# Minibinder design against a Mangrovibacter spore coat protein U/FanG domain-containing protein

Target sequence: MKVKNIAYACALAVISFANQADDNTSMHVTLQVMKSCSLSASDMDFSRHSSADTSEITASSELSITCTKGTPWKLTADSADQANGTFYLHPSSDMTDAANIAYKLYSDASKSEQITSTDGLESTGTGTLQNQTLYGVIEANALTSAVAGQYDDDVNLYLTY

Starting binder: DDEPFEEVYYYFDPGNGINLIAVRRKDGEEPTEEELEEFQEAMREYQRERRKKRKKKKKKKKQ

Computed backbone of the complex, before any changes:
Amino acid sequence: MKVKNIAYACALAVISFANQADDNTSMHVTLQVMKSCSLSASDMDFSRHSSADTSEITASSELSITCTKGTPWKLTADSADQANGTFYLHPSSDMTDAANIAYKLYSDASKSEQITSTDGLESTGTGTLQNQTLYGVIEANALTSAVAGQYDDDVNLYLTY
Amino acid sequence: DDEPFEEVYYYFDPGNGINLIAVRRKDGEEPTEEELEEFQEAMREYQRERRKKRKKKKKKKKQ
């Protein structure tokens, strides 16, 4: 009885030490995959219109976005003179007394999701190409007083990830 | 080595002038609103300078 009790006490002590021993050789292997995104876009061209054209005018740009799978991203836009979500087409420098022509950007054809410097399209990378269409809209009757000539604008598209 | 923004992309597109700019912090965190605004203001200023250069170039051709 004493020998068995001593043997059990020694066995418990041995078990305790064995359970805490780091008796294996191991190698830790690591890999880090960095987040990355790429973005491309086509031109947006409102085309030719008469100042007598009273209709709403739309144009589109095709975006191609590829972000690492699981990477949240947000697309916004601004320009040097964008204000409160309104962008401006500027007359060519050889045009006199010509006013800017206002337009807005949307991420959908139904104009429910406006793109501004703070609001925009949000999604998550799939690791593969994501196609997105941007829509530019000049409101009805916006050309009524326009001076004839070429107008353009420079737009910054920001992909924050 | 702790720069808030590491990658910026410019895309020149004659005609409608679309600049494509990808913005990411080195540490992988989202930029703060203040950091993003400071960066975007720099891009707006760059765009203003480019537009001035185009206008000067067109006036030279016209003369």

None of these binders has been made or tested, and all structures and binding effects described here are computed predictions.

## 1. Mutant L20N/R54K/K55E

Leu20, on the binder's second strand, rests against the target's Leu39, Ser40, Ala41 and Leu157. In the binder's second helix, Arg54 forms a salt bridge with target Asp154, while Lys55 has no lasting contact.

Together the edits are predicted to impair binding, and the mutant has no reliable placement on the target. A polar asparagine may suit the largely nonpolar patch poorly, though the helix edits could also contribute. The starting binder remains the best design so far.

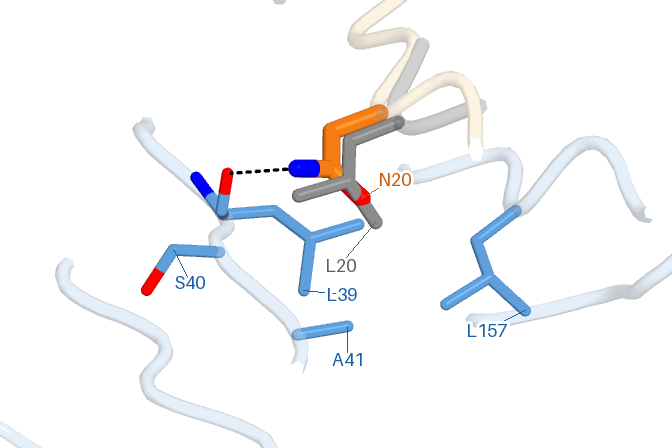
L20N beside target Leu39, Ser40, Ala41 and Leu157, with the old side chain in gray, the new one in orange and target residues in blue. Throughout, dashed lines are the polar contacts of just the one model drawn; only those that persist from model to model count as bonds in the text.

## 2. Mutant L20I

Binder Leu20, which touches target Leu39, Ser40, Ala41 and Leu157, becomes its isomer isoleucine. The swap is predicted to impair binding.

Ile20 keeps the other neighbors but no longer reaches Leu157, probably because it branches closer to the backbone. Binder Gln40 gains a hydrogen bond to the backbone of target Ser117, and binder Lys62 a salt bridge with target Asp94, but these apparently do not compensate.

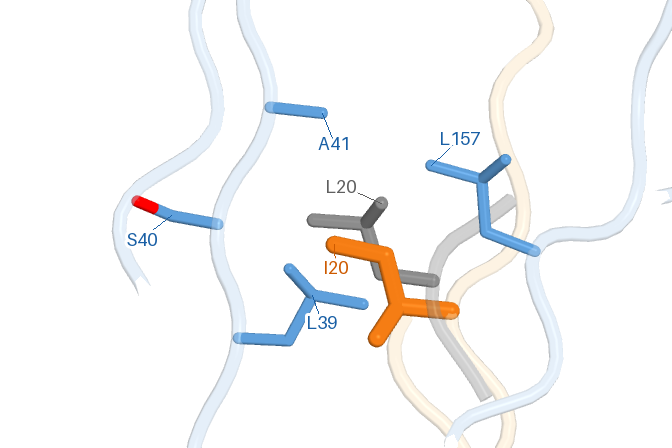
L20I with target Leu39, Ser40, Ala41 and Leu157.

## 3. Mutant V23Y

Val23, on the binder's second strand, makes backbone hydrogen bonds with target Leu159 and Tyr161, pairing the two chains as in a β-sheet.

Tyrosine here is predicted to impair binding, and no dependable complex emerges. Its backbone could make the same bonds, so the likelier difficulty is fitting a large ring beside the paired strands.

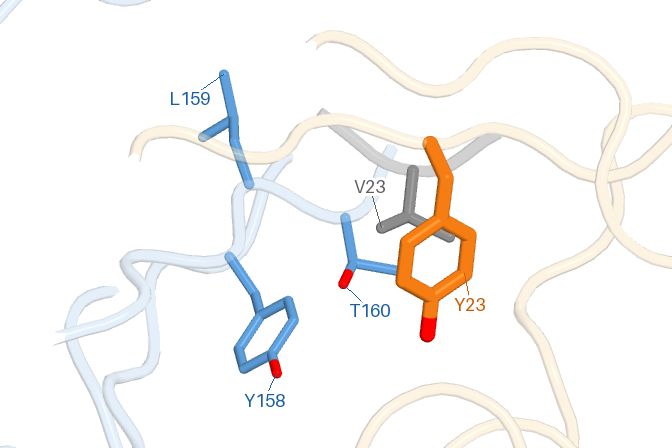
V23Y near target Tyr158, Leu159 and Thr160.

## 4. Mutant G17R/L20A/F39Y

Binder Gly17, in the loop before the second strand, pairs its backbone with target Val155. Leu20 covers the patch around target Leu39 and Leu157, and Phe39, in the binder's second helix, leans on target Tyr158.

The combination is predicted to impair binding. Arg17 keeps the backbone bond and adds a salt bridge with target Asp154, Tyr39 still meets Tyr158, and binder Val23 now touches it too. However, Ala20 loses Ala41 and Leu157, while binder Gln47 and Arg48 lose contacts with target Asp154 and Ala80, respectively. These losses may outweigh the gains, but no single edit can be blamed.

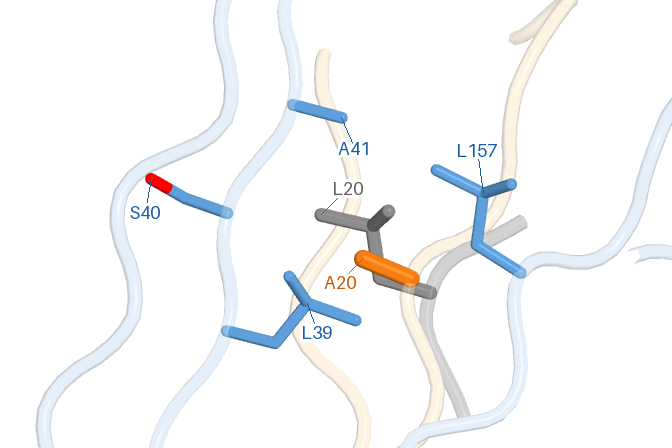
L20A with target Leu39, Ser40, Ala41 and Leu157.

## 5. Mutant I18L/L36F/Q47E

Ile18, on the binder's second strand, lies against target Asp43 and Leu157. In the second helix, Leu36 grazes target Thr160, and Gln47 hydrogen-bonds to the target's Asn156 and to the backbone of Ala80 and Asp154.

These edits are predicted to impair binding, leaving the binder's position uncertain. One plausible cause is that glutamate loses glutamine's ability to donate hydrogen bonds and brings negative charge next to Asp154. The other edits may matter as well.

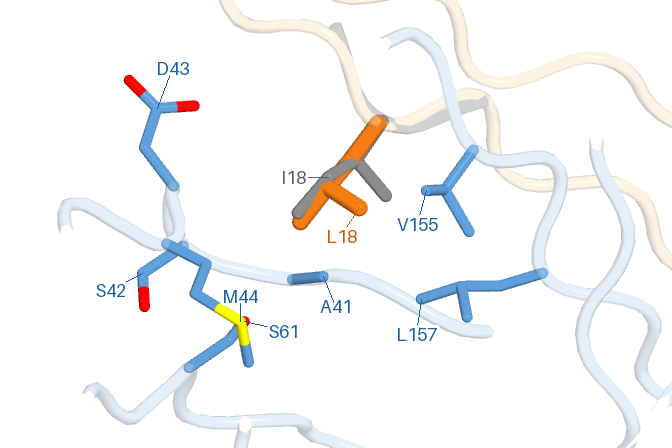
I18L among target residues including Ala41, Asp43, Val155 and Leu157.

## 6. Mutant V23I

Binder Val23, backbone-bonded to target Leu159 and Tyr161, grows by one carbon. This edit is predicted to impair binding.

Ile23 preserves the strand pairing and gains no new partner, so the contacts do not explain the decline.

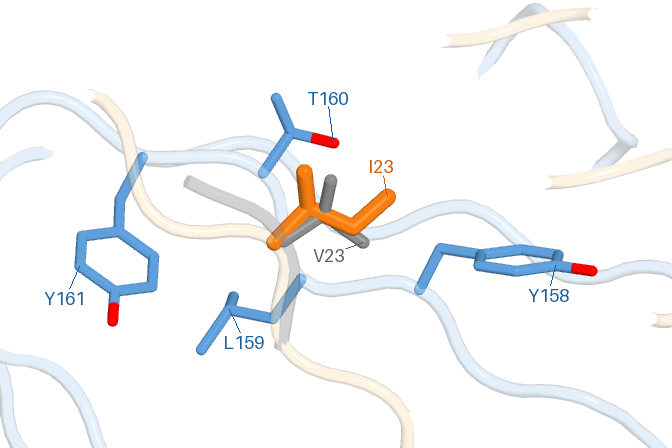
V23I alongside target Tyr158, Leu159, Thr160 and Tyr161.

## 7. Mutant G17V/V23L/K62Y

Binder Gly17 and Val23 hold opposite ends of the strand pairing, the former with target Val155 and the latter with Leu159 and Tyr161. Lys62, near the binder's C-terminus, only brushes target Asp94.

The mutant is predicted to impair binding, and no trustworthy bound arrangement results. Valine restricts a loop more than glycine does, and leucine favors strands less than valine does. Either could disturb the pairing, though the effects cannot be separated.

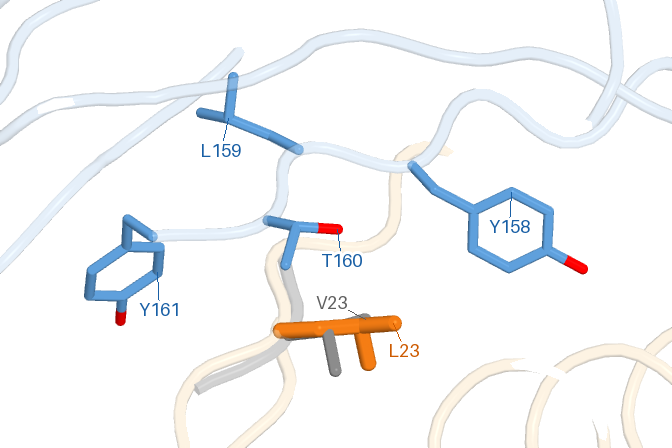
V23L alongside target Tyr158, Leu159, Thr160 and Tyr161.

## 8. Mutant Y9F

Tyr9, on the binder's first strand, has no consistent contact with the target. Removing its hydroxyl is predicted to impair binding, and the complex becomes poorly defined.

No lost contact accounts for this. The hydroxyl might help support the binder's own fold.

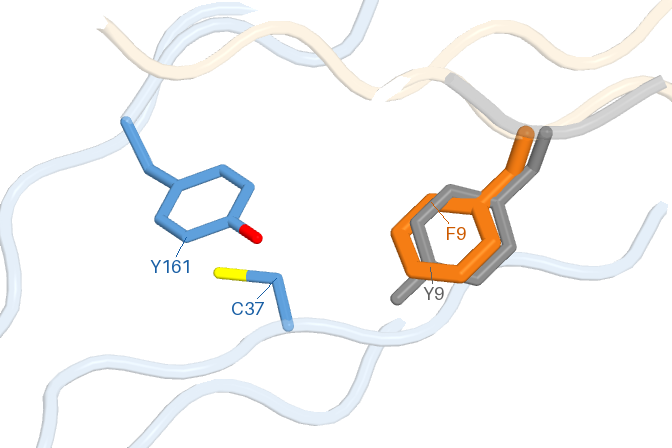
Y9F near target Cys37 and Tyr161.

## 9. Mutant R44A

Arg44, in the binder's second helix, lies along target Asp78, Ser79 and Ala80 and forms a salt bridge with Asp78. Alanine is predicted to impair binding severely.

The binder no longer finds a reliable position. Alanine suits a helix but has neither arginine's reach nor its charge, which suggests that this side chain anchors the helix to the target.

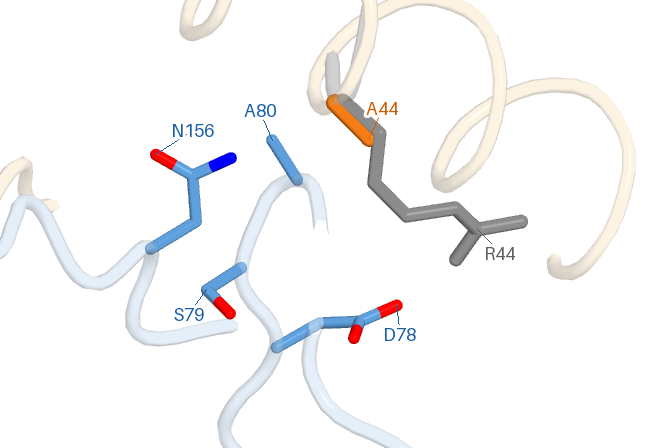
R44A facing target Asp78, Ser79, Ala80 and Asn156.

## 10. Mutant G17L

Binder Gly17 contributes a backbone hydrogen bond with target Val155. Putting leucine in this loop is predicted to impair binding, with no convincing complex formed.

Size alone is an unlikely reason, since arginine kept the backbone bond in mutant 4. A nonpolar side chain may instead sit badly beside the target's acidic Asp153 and Asp154, which would also fit the valine in mutant 7.

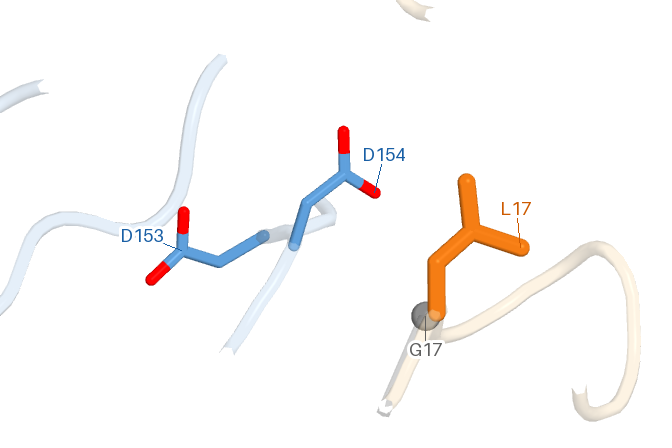
G17L near target Asp153 and Asp154.

## 11. Mutant N16K/I18L/L36Q

Asn16, in the binder's loop, touches target Met44 and hydrogen-bonds to its backbone. Binder Ile18 contacts target Asp43 and Leu157, and Leu36 makes only glancing contact with target Thr160.

The prediction is that these edits impair binding, and the binder's placement is unresolved. Lysine may not reproduce asparagine's hydrogen bond, and leucine may fit the strand less well than isoleucine. I18L also appeared in mutant 5, but is never tried alone.

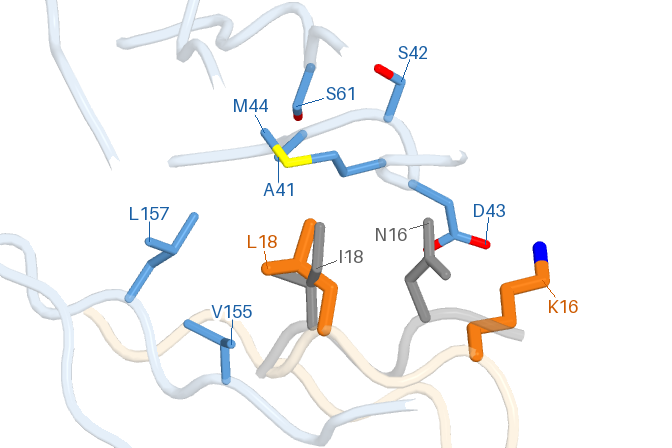
I18L and N16K with target residues including Asp43, Met44, Val155 and Leu157.

## 12. Mutant L20I/Q40R/Q47N

Binder Leu20 contacts target Leu39, Ser40, Ala41 and Leu157. In the second helix, Gln40 rests on target Tyr158, while Gln47 hydrogen-bonds to target Asn156 and the backbone of Ala80 and Asp154.

This set is predicted to improve binding, and all three edits carry forward as the best design so far.

Arg40 reaches target Ser117 and hydrogen-bonds to its backbone, while still touching Tyr158. The backbones of binder Arg40 and Phe39 now hydrogen-bond to Tyr158, although Phe39 no longer nestles against it. The shorter Asn47 keeps the Asn156 bond and touches Asp154, and Ile20 retains only Leu39 and Ser40. Binder Leu36 and Arg51 gain target Thr160 and His90, respectively, while Arg44 lies less closely along Asp78 and Ser79.

The helix seems to settle into a better position. Since L20I alone was unfavorable, the benefit probably involves Q40R, Q47N or both.

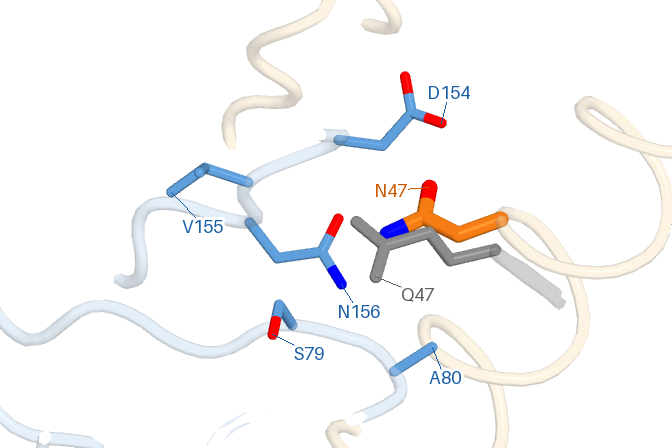
Q47N with target Ser79, Ala80, Asp154, Val155 and Asn156.

## 13. Mutant I20F/L36M/R40D

In the best design so far, Ile20 touches target Leu39 and Ser40, Leu36 touches target Thr160, and Arg40 spans target Ser117 and Tyr158.

Replacing all three is predicted to impair binding sharply, and no credible complex remains. Aspartate is short, cannot donate arginine's hydrogen bond and brings negative charge near target Asp78. Phenylalanine may also crowd the strand interface, so the loss cannot be assigned to one edit.

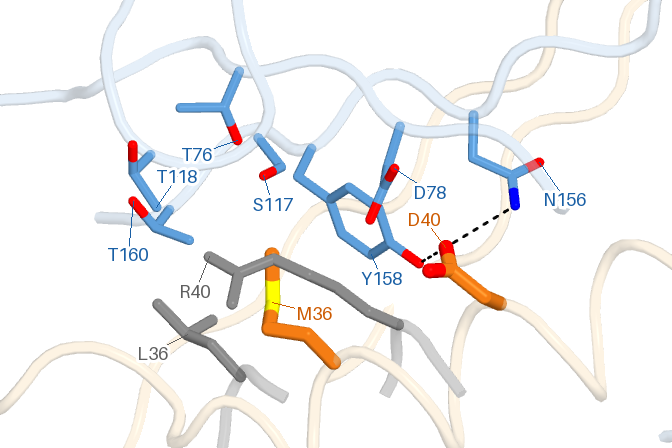
R40D and L36M with target residues including Asp78, Ser117, Tyr158 and Thr160.

## 14. Mutant V23I

Binder Val23 still pairs with the backbone of target Leu159 and Tyr161, now in a design containing L20I/Q40R/Q47N. Here isoleucine is predicted to impair binding by a wide margin.

Ile23 keeps the pairing and adds contact with target Tyr158 and Thr160. Binder Asn16 gains target Asp43 and binder Arg50 forms a salt bridge with target Asp154, while Asn47 loses its contact with Asp154. These mostly added contacts do not explain so large a drop.

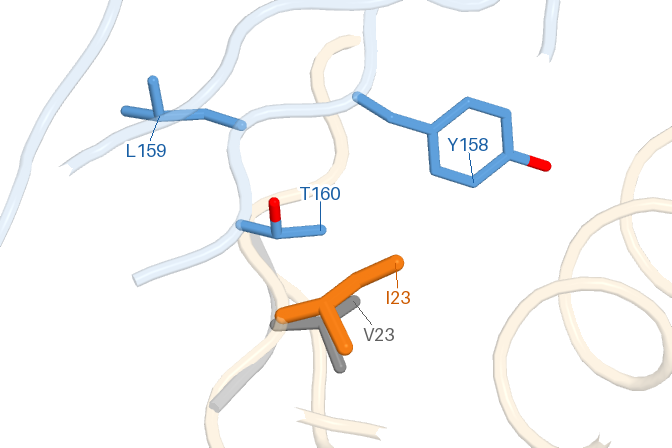
V23I next to target Tyr158, Leu159 and Thr160.

## 15. Mutant R24S

Arg24, on the binder's second strand, lies against the target's last residue, Tyr161. Serine is predicted to improve binding, so R24S joins the best design so far.

Ser24 also touches Tyr161, and the contacts offer no clear explanation. Removing a long, positively charged side chain near target Lys35 may ease repulsion or crowding.

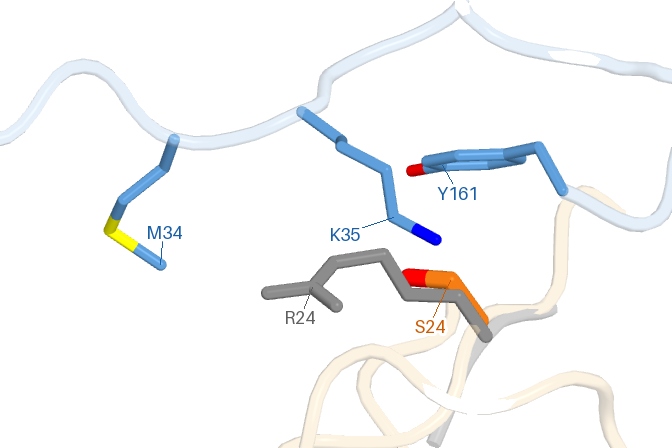
R24S near target Met34, Lys35 and Tyr161.

## 16. Mutant I20L/K26R/R54K

Binder Ile20 sits against target Leu39 and Ser40, the loop residue Lys26 has no persistent target contact, and Arg54 forms a salt bridge with target Asp154.

Taken together, the edits are predicted to impair binding. Leu20 regains target Leu157, Lys54 pairs with both Asp152 and Asp154, and Arg26 finds no steady partner. However, binder Arg40 loses its backbone hydrogen bond to target Tyr158. That may reflect a less favorable helix position, and restoring the Leu157 contact is evidently no guarantee of improvement.

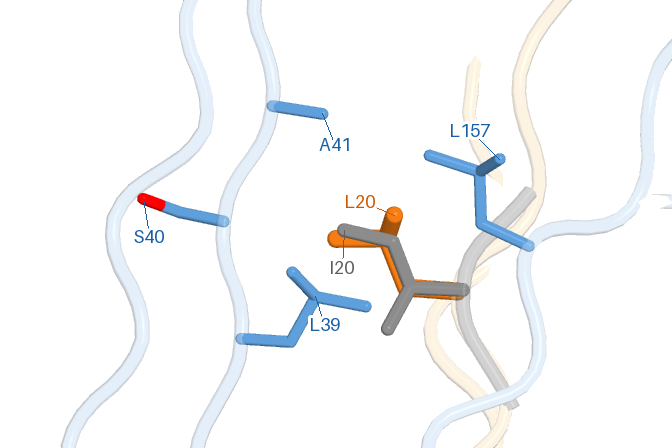
I20L with target Leu39, Ser40, Ala41 and Leu157.

## 17. Mutant R44E

Binder Arg44 forms a salt bridge with target Asp78 and touches Ala80. Reversing its charge is predicted to impair binding greatly, and the binder has no well-defined place on the target.

Glutamate would be expected to repel Asp78. Since neutral alanine was also very costly, losing arginine's own interactions may be enough to explain both results.

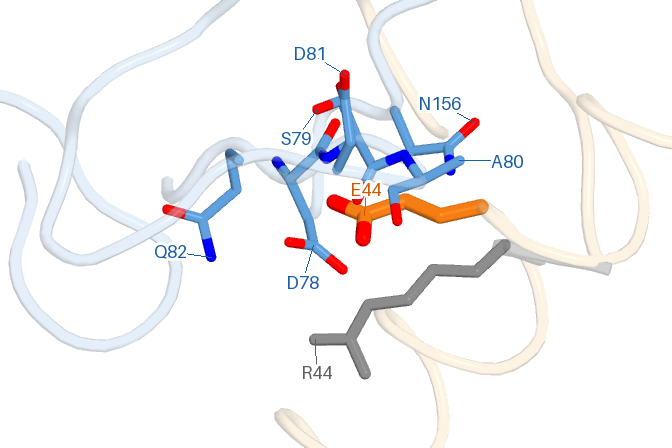
R44E, overlaid on the earlier design's pose, with target residues including Asp78, Ser79, Ala80 and Asp81.

## 18. Mutant K55G

Lys55, toward the end of the binder's second helix, now touches target Ser93. Glycine is predicted to leave binding about the same, and the edit is not kept.

Gly55 makes only faint contact with Ser93, while binder Tyr11 gains a hydrogen bond to the backbone of target Leu39. The lysine's peripheral contact probably contributes little.

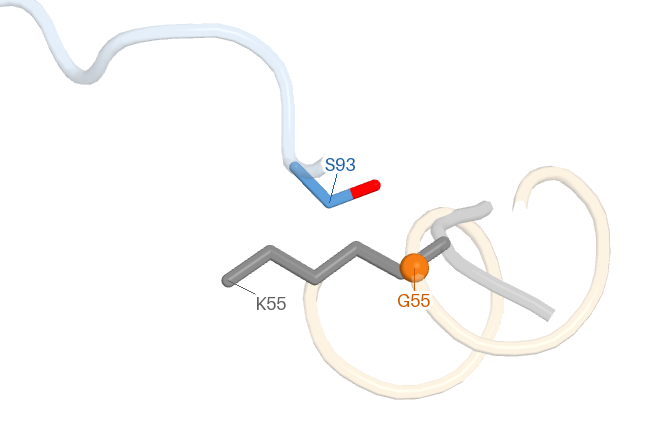
K55G beside target Ser93.

## 19. Mutant V23I

Binder Val23, bonded to the backbone of target Leu159 and Tyr161, becomes isoleucine in the design that now has Ser24 next door. This time the edit is predicted to improve binding, and it is kept.

Ile23 maintains the pairing and touches target Tyr158, without the Thr160 contact of mutant 14. Binder Tyr11 also hydrogen-bonds to the backbone of target Leu39. Only R24S distinguishes this sequence from mutant 14, so the smaller neighbor may let the strand accommodate isoleucine. The Tyr158 contact alone cannot explain the gain, because mutant 14 had it too.

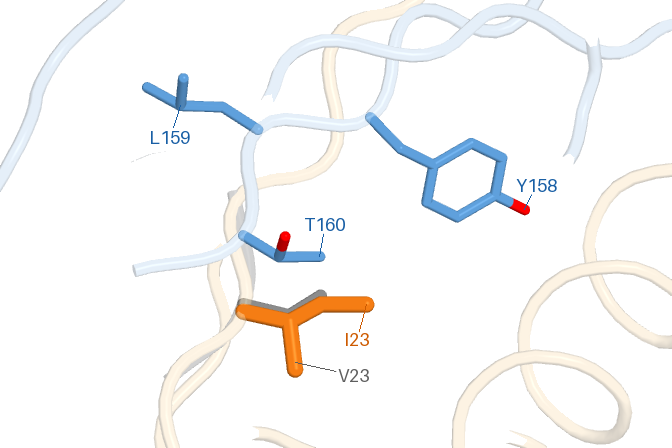
V23I next to target Tyr158, Leu159 and Thr160.

## The final design

Mutant 19 is the best design overall. It carries L20I/V23I/R24S/Q40R/Q47N, has a confidently modelled interface and is predicted to improve binding greatly over the starting binder.

Final sequence: DDEPFEEVYYYFDPGNGINIIAISRKDGEEPTEEELEEFREAMREYNRERRKKRKKKKKKKKQ

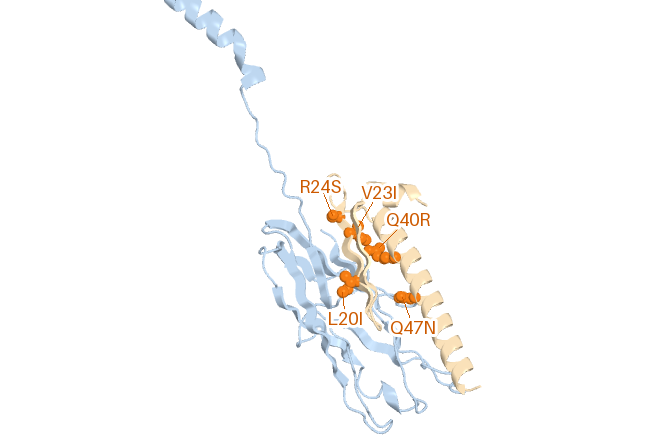
The whole final complex, with the target in pale blue, the binder in pale orange and side chains that differ from the start as orange spheres.

## What this target wants from a binder

The predictions favor a binder strand that pairs with target Val155 to Tyr161, through the backbone of binder residues 17, 19, 21 and 23. Medium-sized aliphatic side chains suit positions 18, 20, 21 and 23, where they meet target Leu39, Leu157 and Tyr158. The exact choice depends on context: Ile20 is favored only as part of the set with Arg40 and Asn47, and Ile23 only with the small Ser24 beside it. Gly17 and Tyr9 are best retained.

On the binder's helix, the predictions favor long, positively charged side chains. Arg44, paired with target Asp78, has the clearest support. Arg40 reaches target Ser117 and Tyr158, Arg51 and Arg54 meet the acidic patch around target Asp152 and Asp154, and a neutral amide at position 47 hydrogen-bonds to target Asn156. Position 55 appears tolerant.

The predictions disfavor shortening Arg44 to alanine or reversing its charge, placing a nonpolar side chain at position 17, and putting tyrosine at position 23. Acidic residues at 40 or 47, and asparagine, alanine or phenylalanine at 20, also look worth avoiding, although that evidence comes only from combined edits.